The starting design is an antibody Fv whose heavy and light chains sit across several loops and a helical patch of Caur_2542, a UPF0173 metal-dependent hydrolase from Chloroflexus aurantiacus.

Target: MATLGRNVTITLIGHGTFHLTTPEGRNILIDAWVDGNPVCPEPWKARVRENLAAIFVTHGHFDHIADLVDLARETGATVVCQYDMVPYLEGEGIPAAQLVGFNKGGTVTVADVRATMTTAHHSSTIYENGQIINLGTAAGYVLRFSNGFTVYHTGDTCVTMDMQIIGELYRPDLVILPIGDHFTMDPRQAAYALKLIGAKYAIPEHYGTFPILTGTPEALIEHCREFGVTTEVIALKPGESVS

Starting design: VH: EVQLVQSGAEVKKPGESLRISCKGSGYSFTSYYMHWVRQAPGQGLEWMGGINPSGGSTGYNQKFQGRVTISADKSISTAYLQWSSLKASDTAMYYCARLGYDFRGWFYFDYWGQGTLVTVSS VL: AIQLTQSPSSLSASVGDRVTITCSATQSVKWMHWYLQKPGQSPQLLIYLGSNRASGVPDRFSGSGSGTDFTLKISRVEAEDVGVYYCMQAFRYPYTFGQGTKVEIK

Here is the predicted structure of the unmutated complex.
């Protein structure tokens, strides 16, 4: 088990949902698929709700927002999302005072985290009452903590040259990125993304939860060798933490 | 054409072990979860649990946790439901059901096996 | 666990009647699914993700609703529609079914 040594704890809840404890002891969630998530450990269903300060939302697919409204209402957490999701989420019952909507390239501060929204190349829709509802474009986040530790969560995406720009501007210490294939990058594409970004650590996500998501951390590591990428891959199991 | 074919009816005594099977054909077996649903005589449907046949991970209804084991052999496209020690209360019809998905959403049983009647009596 | 309560628990209809079955959930779900179990048969999917008819299901079957309250309607019942109808949610673990609605055709 790798050690970050930076007073940030990162836990894979399952699939694409992550829990982070910041250097100042604040709890945040990235995405919100918990209660119906087939790989989420039972103890973490209660624990994600404890003292939750914020939920950062990458996009509107159900495997990322299924529990968002319930969690936000139950916890009072601030929901940080792409601007065009705000009217939808308010209509679903999240109080307007809890919603912070912004867009690609902007930066907001929530809890002790400075969050810059990045591009991601993915759809962002939900199917509800026989209709497809457009929730804007998918997003990633650069999260800068009070002690300077920086996490880049790519969101669901293909590999893109924007990742090189993000790497150069923000120099993230750790990247969270999908490797599952089919709906997102496969492991080879993700290894190339790590080459573009240049982070010290990577945590793969969005694999194995659905049978069609066949990418593996082992394949990612193999392709990192192929491209000469020295990023250390930290493959968390659901419920596992690194700190 | 998707088909789920289950093993035949079983008559057992309390304390005996049993494994019943469900063979999937007409689709990529490892691309869908397989689930088990029971129906006690004259009663409704009750979800028991399921398996991702690609990696073998399982999830159970807490009521059945530790009572049954769900497994799969992807080389022969077959899922299994297994008891180490049957009780009379295990008398029921057992269905396998494939967990469907599409772009609109997830988690509905789109195809069902024909059922396996398990009778447990002294 | 999310409990699903169907109403009515049973009914008797004549061919051509309109039948309405409701399903009430103890917590909000995104979609309801509906199954028919004909006498002596396995359950079969009728309606999935709220309002989509499964392949081969006649258009006399329709589903509607949101949140906690969902409805299955049969606009003109036929003799072949006899059986037990179940609503089902797979939005949260554990997956649950309604207790069933028995439909008899007289």
């Amino acid at each position: 088990m790798a050690t970050l040594g930076r007073n940030v704890t990162i836990t894979l809840i399952g699939h694409g949902t992550f829990h982070l404890t910041t250097p100042e002891g604040r709890n945040i969630l990235i995405d919100a698929w918990v209660d119906g998530n087939p790989v989420c450990p039972e103890p973490w269903k209660a624990r994600v709700r404890e003292n939750l300060a914020a939920i950062f939302v990458t996009h509107g697919h159900f495997d990322h927002i299924a529990d968002l409204v319930d969690l936000a209402r139950e916890t009072g957490a601030t929901v940080v999302c792409q601007y065009d999701m705000v009217p939808y989420l308010e209509g679903e019952g999240i109080p307007a005072a809890q919603l912070v909507g912004f867009n690609k390239g902007g930066t907001v501060t929530v809890a002790d985290v400075r969050a810059t929204m990045t591009t991601a190349h993915h759809s962002s829709t939900i199917y509800e009452n026989g209709q497809i509802i457009n929730l804007g474009t998918a997003a990633g986040y650069v999260l800068r903590f009070s002690n300077g530790f920086t996490v880049y969560h790519t969101g669901d995406t293909c590999v893109t040259m924007d990742m090189q720009i993000i790497g150069e501007l923000y120099r993230p210490d750790l990247v969270i990125l999908p490797i599952g294939d089919h709906f997102t990058m496969d492991p080879r594409q993700a290894a190339y993304a790590l080459k573009l970004i240049g982070a010290k650590y990577a945590i793969p996500e969005h694999y194995g939860t659905f049978p069609i998501l066949t990418g593996t951390p082992e394949a990612l590591i193999e392709h990192c060798r192929e491209f000469g990428v020295t990023t250390e891959v930290i493959a968390l199991k659901p419920g596992e933490s690194v700190s | 054409e998707v088909q789920l074919v289950q093993s035949g009816a079983e008559v057992k005594k309390p304390g005996e072990s049993l494994r019943i099977s469900c063979k999937g054909s007409g689709y990529s077996f490892t691309s869908y979860y397989m689930h088990w649903v029971r129906q006690a005589p004259g009663q409704g449907l009750e979800w028991m649990g399921g398996i991702n046949p690609s990696g073998g991970s399982t999830g159970y209804n807490q009521k059945f946790q530790g009572r049954v084991t769900i497994s799969a052999d992807k080389s022969i496209s077959t899922a299994y439901l297994q008891w180490s020690s049957l009780k009379a209360s295990d008398t029921a019809m057992y269905y396998c059901a494939r967990l469907g998905y599409d772009f609109r959403g997830w988690f509905y049983f789109d195809y069902w096996g024909q059922g396996t009647l398990v009778t447990v009596s002294s | 666990a999310i409990q699903l309560t169907q109403s009515p628990s049973s009914l008797s209809a004549s061919v051509g009647d309109r039948v309405t079955i409701t399903c009430s959930a103890t917590q909000s779900v995104k979609w309801m699914h509906w199954y028919l179990q004909k006498p002596g048969q396995s359950p079969q999917l009728l309606i999935y993700l709220g309002s989509n008819r499964a392949s081969g299901v006649p258009d006399r079957f329709s589903g509607s609703g949101s949140g906690t309250d969902f409805t299955l309607k049969i606009s003109r019942v036929e003799a072949e529609d006899v059986g037990v109808y179940y609503c089902m949610q797979a939005f949260r673990y554990p997956y649950t079914f309604g207790q069933g609605t028995k439909v008899e055709i007289k």

Residues are numbered sequentially along each chain, not by an antibody scheme. Heavy Tyr33, Asn52, Trp106 and Phe107 gather around the target loop from Gly208 to Pro211. The light chain covers target Pro38, Phe62 and Ala66, and light Arg92 forms salt bridges with target Asp35, Asp67 and Asp70. Every structure and binding outcome here is predicted, not measured.

## Round 1: Rings in the CDR3 loops

Heavy Trp106 rests on target Phe210, and light Phe91 on target Ala66. What happens with heavy Trp106Pro and light Phe91Trp?

Predicted binding improves greatly, and both changes stay. The proline meets target Phe62, the new tryptophan spans target Gly36, Ala66 and Asp67, and heavy Tyr101 picks up target Phe210. A stiffer loop and a broader ring may both help.

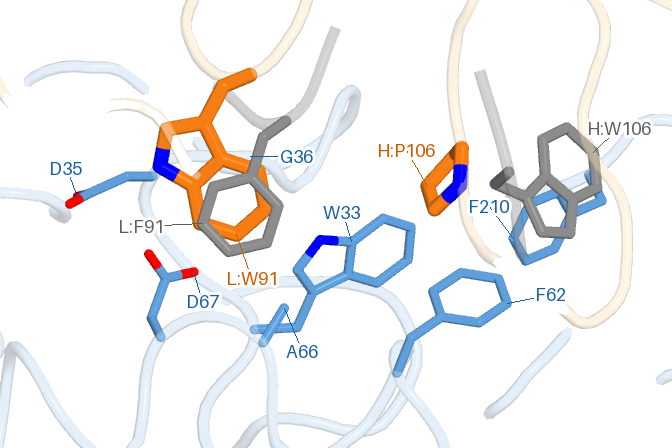
Heavy Trp106Pro and light Phe91Trp, old side chains gray and new ones orange, with target residues including Phe62, Ala66 and Phe210 in blue. Throughout, dashed lines are the polar contacts of just the one model drawn; the description keeps to bonds found in a majority of the models.

## Round 2: Proline to valine

Heavy Pro106 now lies against target Phe62. Does heavy Pro106Val make a better, worse or equivalent binder?

A far worse one, by prediction, so proline stays. No reliable binding arrangement emerges. Valine is also small and nonpolar, which suggests that proline's restraint on the backbone is what matters.

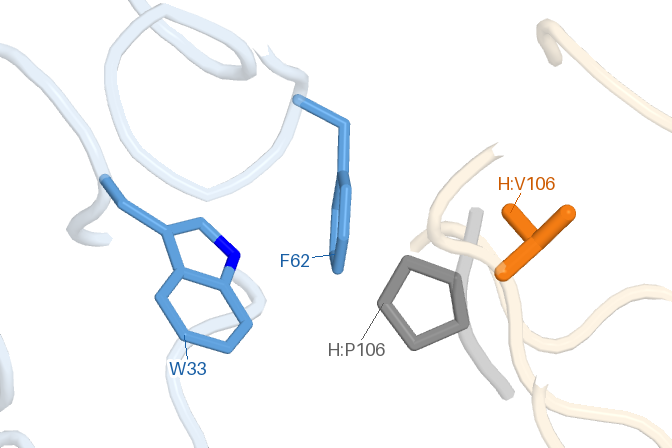
Heavy Pro106Val with target Trp33 and Phe62.

## Round 3: Charges in the CDR1 loops

Heavy Ser31 touches target Ile212, light Ser28 has no steady partner, and light Lys30 touches target Ala66. Are heavy Ser31Asp, light Ser28Lys and light Lys30Ser favorable together?

They look strongly unfavorable in the model and are dropped. The aspartate keeps target Ile212, but the new lysine only grazes target Asp70, light Ser30 holds nothing, and light Trp91 loses target Gly36. Removing the long light Lys30 side chain is one plausible cause.

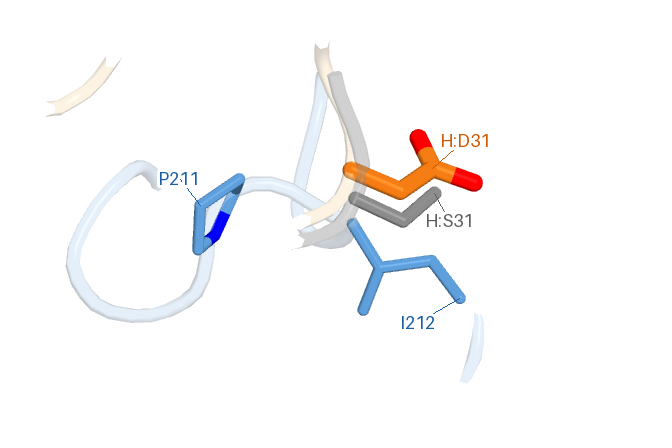
Heavy Ser31Asp with target Pro211 and Ile212.

## Round 4: An acid and a ring

Heavy Ser31 contacts target Ile212, while heavy Leu99 makes no lasting contact. Would heavy Ser31Asp with Leu99Phe bind more strongly or more weakly?

Neither: predicted binding is comparable, and the pair is not kept. The aspartate retains the serine's contact, and the phenylalanine finds none. Heavy Phe107 gains target Trp33 while light Asn52 loses its hydrogen bond to target Tyr127, perhaps an even trade.

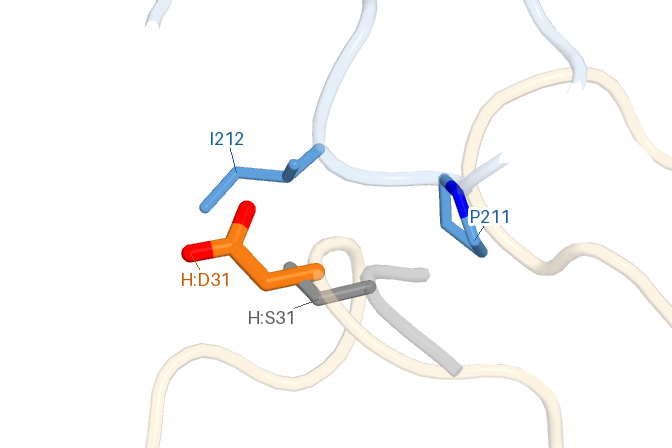
Heavy Ser31Asp beside target Pro211 and Ile212.

## Round 5: Aromatics on both chains

Heavy Ser57 has no steady partner, while light Trp91 covers target Gly36, Ala66 and Asp67. What follows from heavy Ser57Tyr and light Trp91Phe?

Predicted binding deteriorates, and both are discarded. The antibody shifts, the tyrosine meets target Val39, and the phenylalanine keeps only target Ala66. The smaller ring probably costs useful packing, though the tyrosine could share the blame.

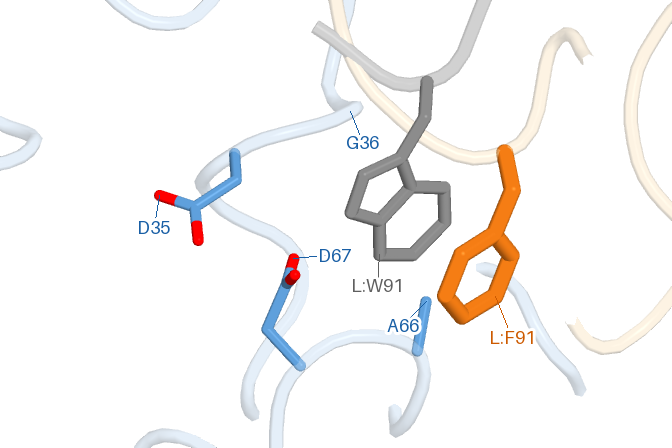
Light Trp91Phe with target Asp35, Gly36, Ala66 and Asp67.

## Round 6: Charging two serines

Heavy Ser31 sits on target Ile212, and heavy Ser54 brushes target Pro211. Is a binder with heavy Ser31Asp and Ser54Lys better, worse or equivalent?

Far worse in the prediction, so neither is kept. The antibody cannot be placed with confidence. Since round 4 tolerated the aspartate, suspicion falls on the lysine, whose charge may sit poorly beside a nonpolar proline.

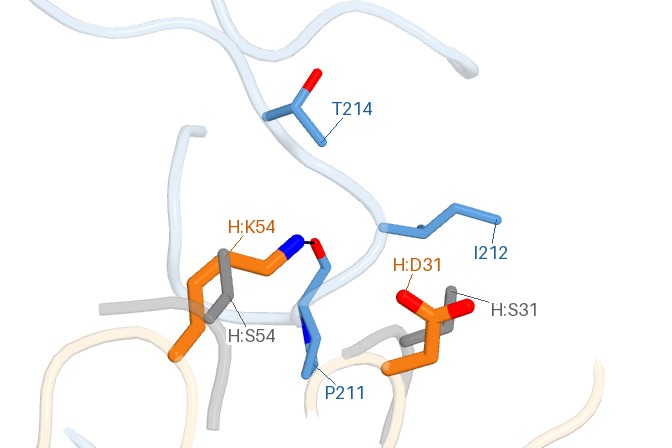
Heavy Ser31Asp and Ser54Lys with target Pro211, Ile212 and Thr214.

## Round 7: The CDR2 loops

Neither heavy Gly59 nor light Ser55 consistently reaches the target. Are heavy Gly59Lys and light Ser55Thr favorable or unfavorable?

Favorable, as computed, giving the best design so far. Neither new side chain makes steady contact, though light Trp91 adds target Asp35 and light Asn52 loses its hydrogen bond to target Tyr127. The contacts do not clearly explain the gain.

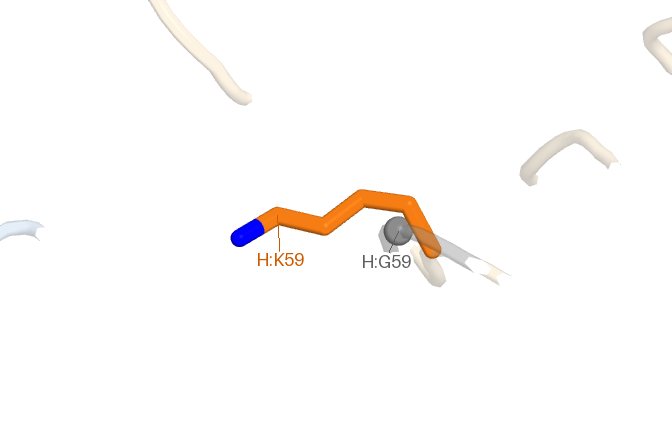
Heavy Gly59Lys, with no target residue near enough to draw.

## Round 8: Across the interface

Heavy Ser31 touches target Ile212, and heavy Phe107 bridges target Pro38 and Phe210. Light Arg92 lies on target Asp35 and pairs with target Glu42, near target Lys45. Would heavy Ser31Met, heavy Phe107Tyr and light Arg92His strengthen or weaken binding?

They are predicted to weaken it sharply and are set aside. No dependable complex results. Histidine may forfeit the salt bridge, or tyrosine's hydroxyl may disturb nonpolar packing, but no single change is isolated.

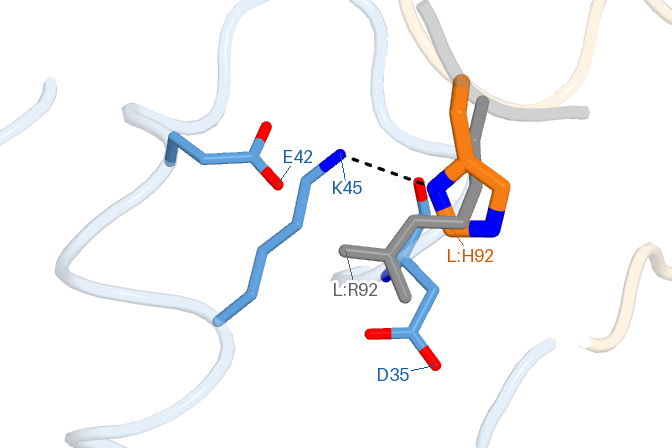
Light Arg92His with target Asp35, Glu42 and Lys45.

## Round 9: Three charges and a ring

Heavy Ser31 contacts target Ile212; heavy Ser57, heavy Leu99 and light Ser28 lack regular partners. What happens with heavy Ser31Asp, Ser57Glu and Leu99Phe plus light Ser28Lys?

Modelled binding improves slightly, and all four carry forward. Light Lys28 forms a salt bridge with target Asp70, a likely contributor, while the other changed positions gain nothing. Round 3 also had this lysine but lacked light Lys30, which strengthens the case for keeping that neighbor.

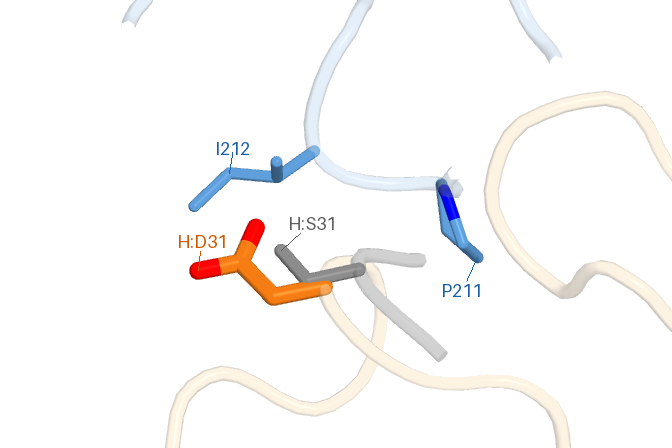
Heavy Ser31Asp near target Pro211 and Ile212.

## Round 10: Smaller side chains

Heavy Lys59 grazes target Pro38, and heavy Phe99 has no steady contact. Do heavy Lys59Asn and Phe99Leu give a better, worse or equivalent binder?

A worse one is predicted, so both are dropped. The asparagine still grazes target Pro38, but light Lys30 loses a hydrogen bond to the backbone of target Ala66. Heavy position 99 seemed unimportant in round 4, so heavy Lys59 may be helping indirectly.

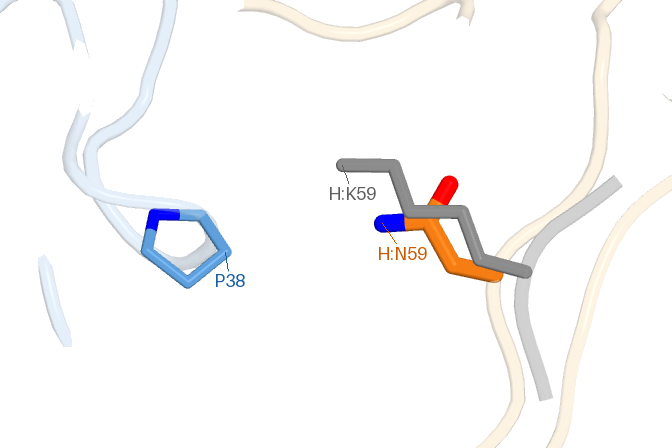
Heavy Lys59Asn with target Pro38.

## Round 11: One carbon more, one fewer

Heavy Ser28 and Glu57 have no settled target contacts. Are heavy Ser28Thr and Glu57Asp favorable or unfavorable?

Neither; they look neutral in the model and are not adopted. Some contacts rearrange elsewhere, but both new residues remain unengaged and chemically similar to the old ones, which probably explains the result.

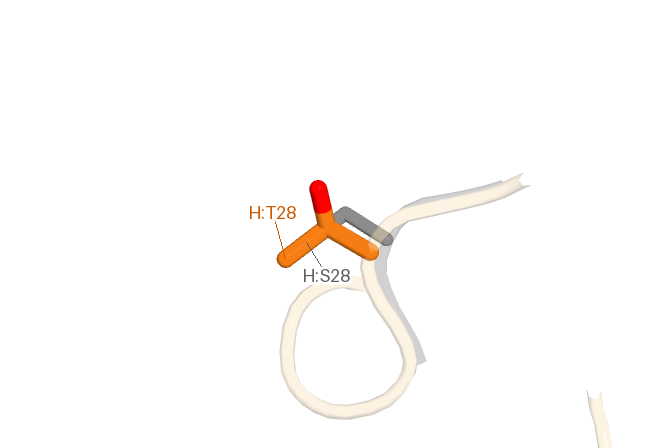
Heavy Ser28Thr, with no target residue within drawing range.

## Round 12: Branched side chains

Heavy Asp31 touches target Ile212, and heavy Tyr101 touches target Phe210. Heavy Tyr33 rests on target Pro211 and hydrogen-bonds to the backbone of target Thr209. Would heavy Asp31Val, Tyr33Leu and Tyr101Ile make a stronger or weaker binder?

Much weaker, by prediction, and none is kept. No convincing bound structure appears. Leucine cannot supply that hydrogen bond, and losing both rings probably loosens the hold on this loop, though the valine may contribute too.

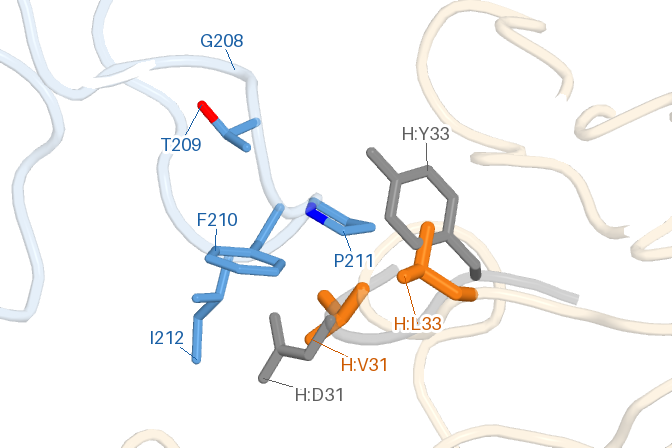
Heavy Tyr33Leu and Asp31Val with the target loop from Gly208 to Ile212.

## Round 13: Loops and framework

Heavy Gly50, Phe99 and the framework residue Gln65 all lack steady target contacts. What do heavy Gly50Glu, Gln65Lys and Phe99Leu do to binding?

It is expected to stay level, so the best design so far stands. None of the new residues engages the target. Heavy Lys59 gains a hydrogen bond to the backbone of target Pro38, and heavy Phe103 meets target Ile132, without evident benefit.

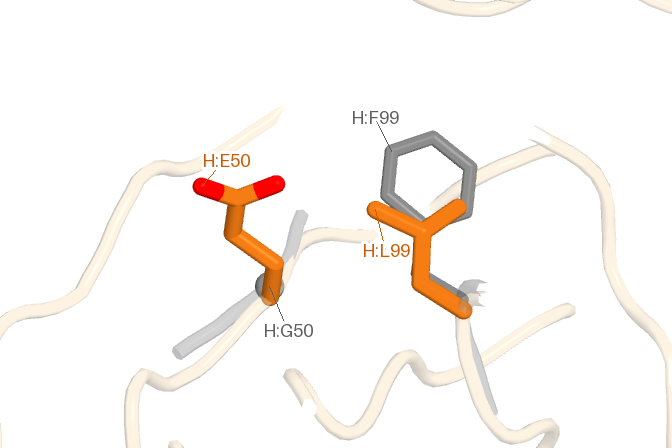
Heavy Gly50Glu and Phe99Leu, with no target residue close enough to show.

## Round 14: All three heavy loops

Heavy Ser54 skims target Pro211 and Thr214, while heavy Ser28 and Phe99 are unengaged. Is the binder better, worse or equivalent with heavy Ser28Thr, Ser54Tyr and Phe99Leu?

Slightly better, as computed, and all three are kept. Only the tyrosine makes contact, settling against target Thr214, while light Arg92 loses a salt bridge to target Asp35. The ring's longer reach may account for the gain.

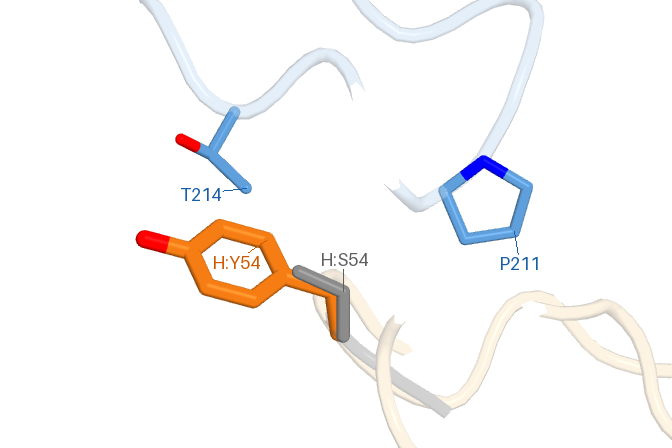
Heavy Ser54Tyr with target Pro211 and Thr214.

## Round 15: More polar rings

Heavy Phe103 leans on target Tyr127, and light Trp91 covers target Asp35, Gly36, Ala66 and Asp67. Are heavy Phe103Tyr and light Trp91His favorable?

They are predicted to be highly unfavorable and are discarded. The tyrosine keeps its partner. The histidine retains target Asp35 and makes a backbone hydrogen bond with target Gly36, but leaves the helix, where light Lys28 and Lys30 also lose contacts. As in round 5, a smaller ring seems unable to span loop and helix.

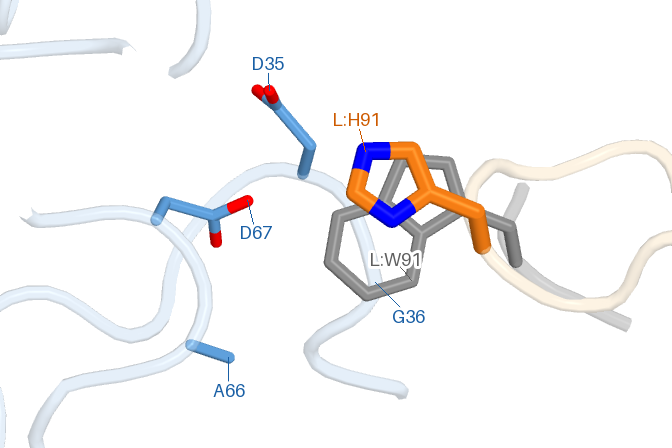
Light Trp91His with target Asp35, Gly36, Ala66 and Asp67.

## Round 16: Acid to amide

Heavy Asp31 lies against target Ile212. Would heavy Asp31Asn bind more strongly or more weakly?

Neither; computed binding is comparable, and aspartate stays. Asparagine makes the same contact, suggesting that the negative charge matters little here.

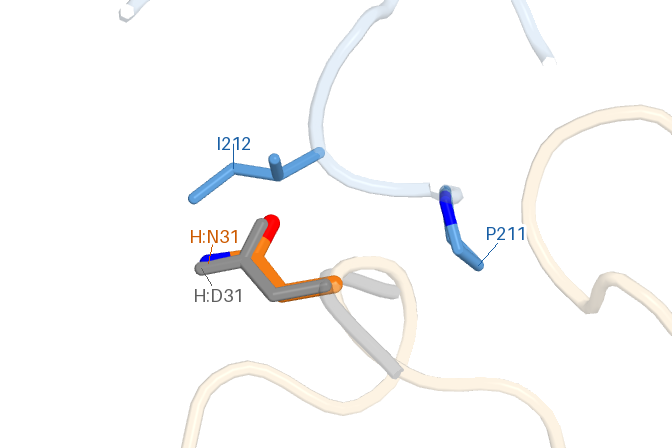
Heavy Asp31Asn with target Pro211 and Ile212.

## Round 17: Moving a tyrosine

Heavy Tyr54 rests on target Thr214; heavy Thr28 and light Leu49 have no regular partners. What happens with heavy Thr28Ser, heavy Tyr54Ser and light Leu49Tyr?

Predicted binding deteriorates greatly, and the changes are dropped. Light Tyr49 reaches target Tyr127, heavy Phe103 loses it, and the antibody shifts. Neither serine engages, and light Lys28 loses its salt bridge. Both serines were tolerated earlier, so crowding by the new tyrosine is the likeliest cause.

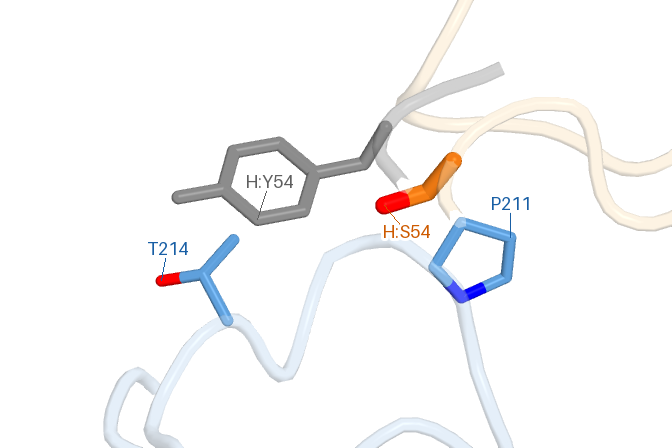
Heavy Tyr54Ser with target Pro211 and Thr214.

## What this target wants

The best design overall comes from round 14 and is predicted to bind far better than the start, with a confidently modelled interface. It carries heavy Ser28Thr, Ser31Asp, Ser54Tyr, Ser57Glu, Gly59Lys and Trp106Pro, plus light Ser28Lys, Ser55Thr and Phe91Trp.

Final design: VH: EVQLVQSGAEVKKPGESLRISCKGSGYTFTDYYMHWVRQAPGQGLEWMGGINPYGGETKYNQKFQGRVTISADKSISTAYLQWSSLKASDTAMYYCARLGYDFRGPFYFDYWGQGTLVTVSS VL: AIQLTQSPSSLSASVGDRVTITCSATQKVKWMHWYLQKPGQSPQLLIYLGSNRATGVPDRFSGSGSGTDFTLKISRVEAEDVGVYYCMQAWRYPYTFGQGTKVEIK

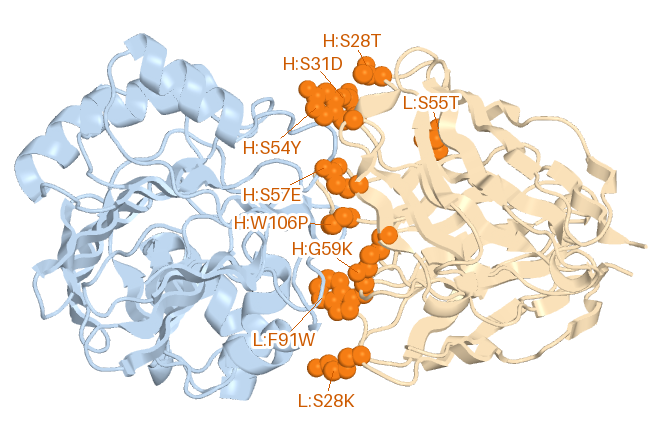
The whole final complex, target pale blue and binder pale orange, with side chains that differ from the start as orange spheres.

On the heavy chain, the predictions favor aromatic rings along the target loop from Thr209 to Thr214, supplied by heavy Tyr33, Tyr101, Phe107 and, more modestly, Tyr54. Heavy Pro106, against target Phe62, has the most direct support, since valine alone is very costly there. Heavy position 31 accepts serine, aspartate or asparagine, and heavy Lys59 may help indirectly.

On the light chain, they favor a broad tryptophan at 91 to span the target's Asp35 loop and Ala66 helix. Around it go long, positively charged side chains: light Lys28 for target Asp70, light Lys30 for target Ala66 and light Arg92 for target Glu42.

The predictions argue against smaller rings at light 91, serine at light 30, tyrosine at light 49, lysine at heavy 54 and stripping the rings from heavy 33 and 101, although each of these warnings is inferred from changes made in combination.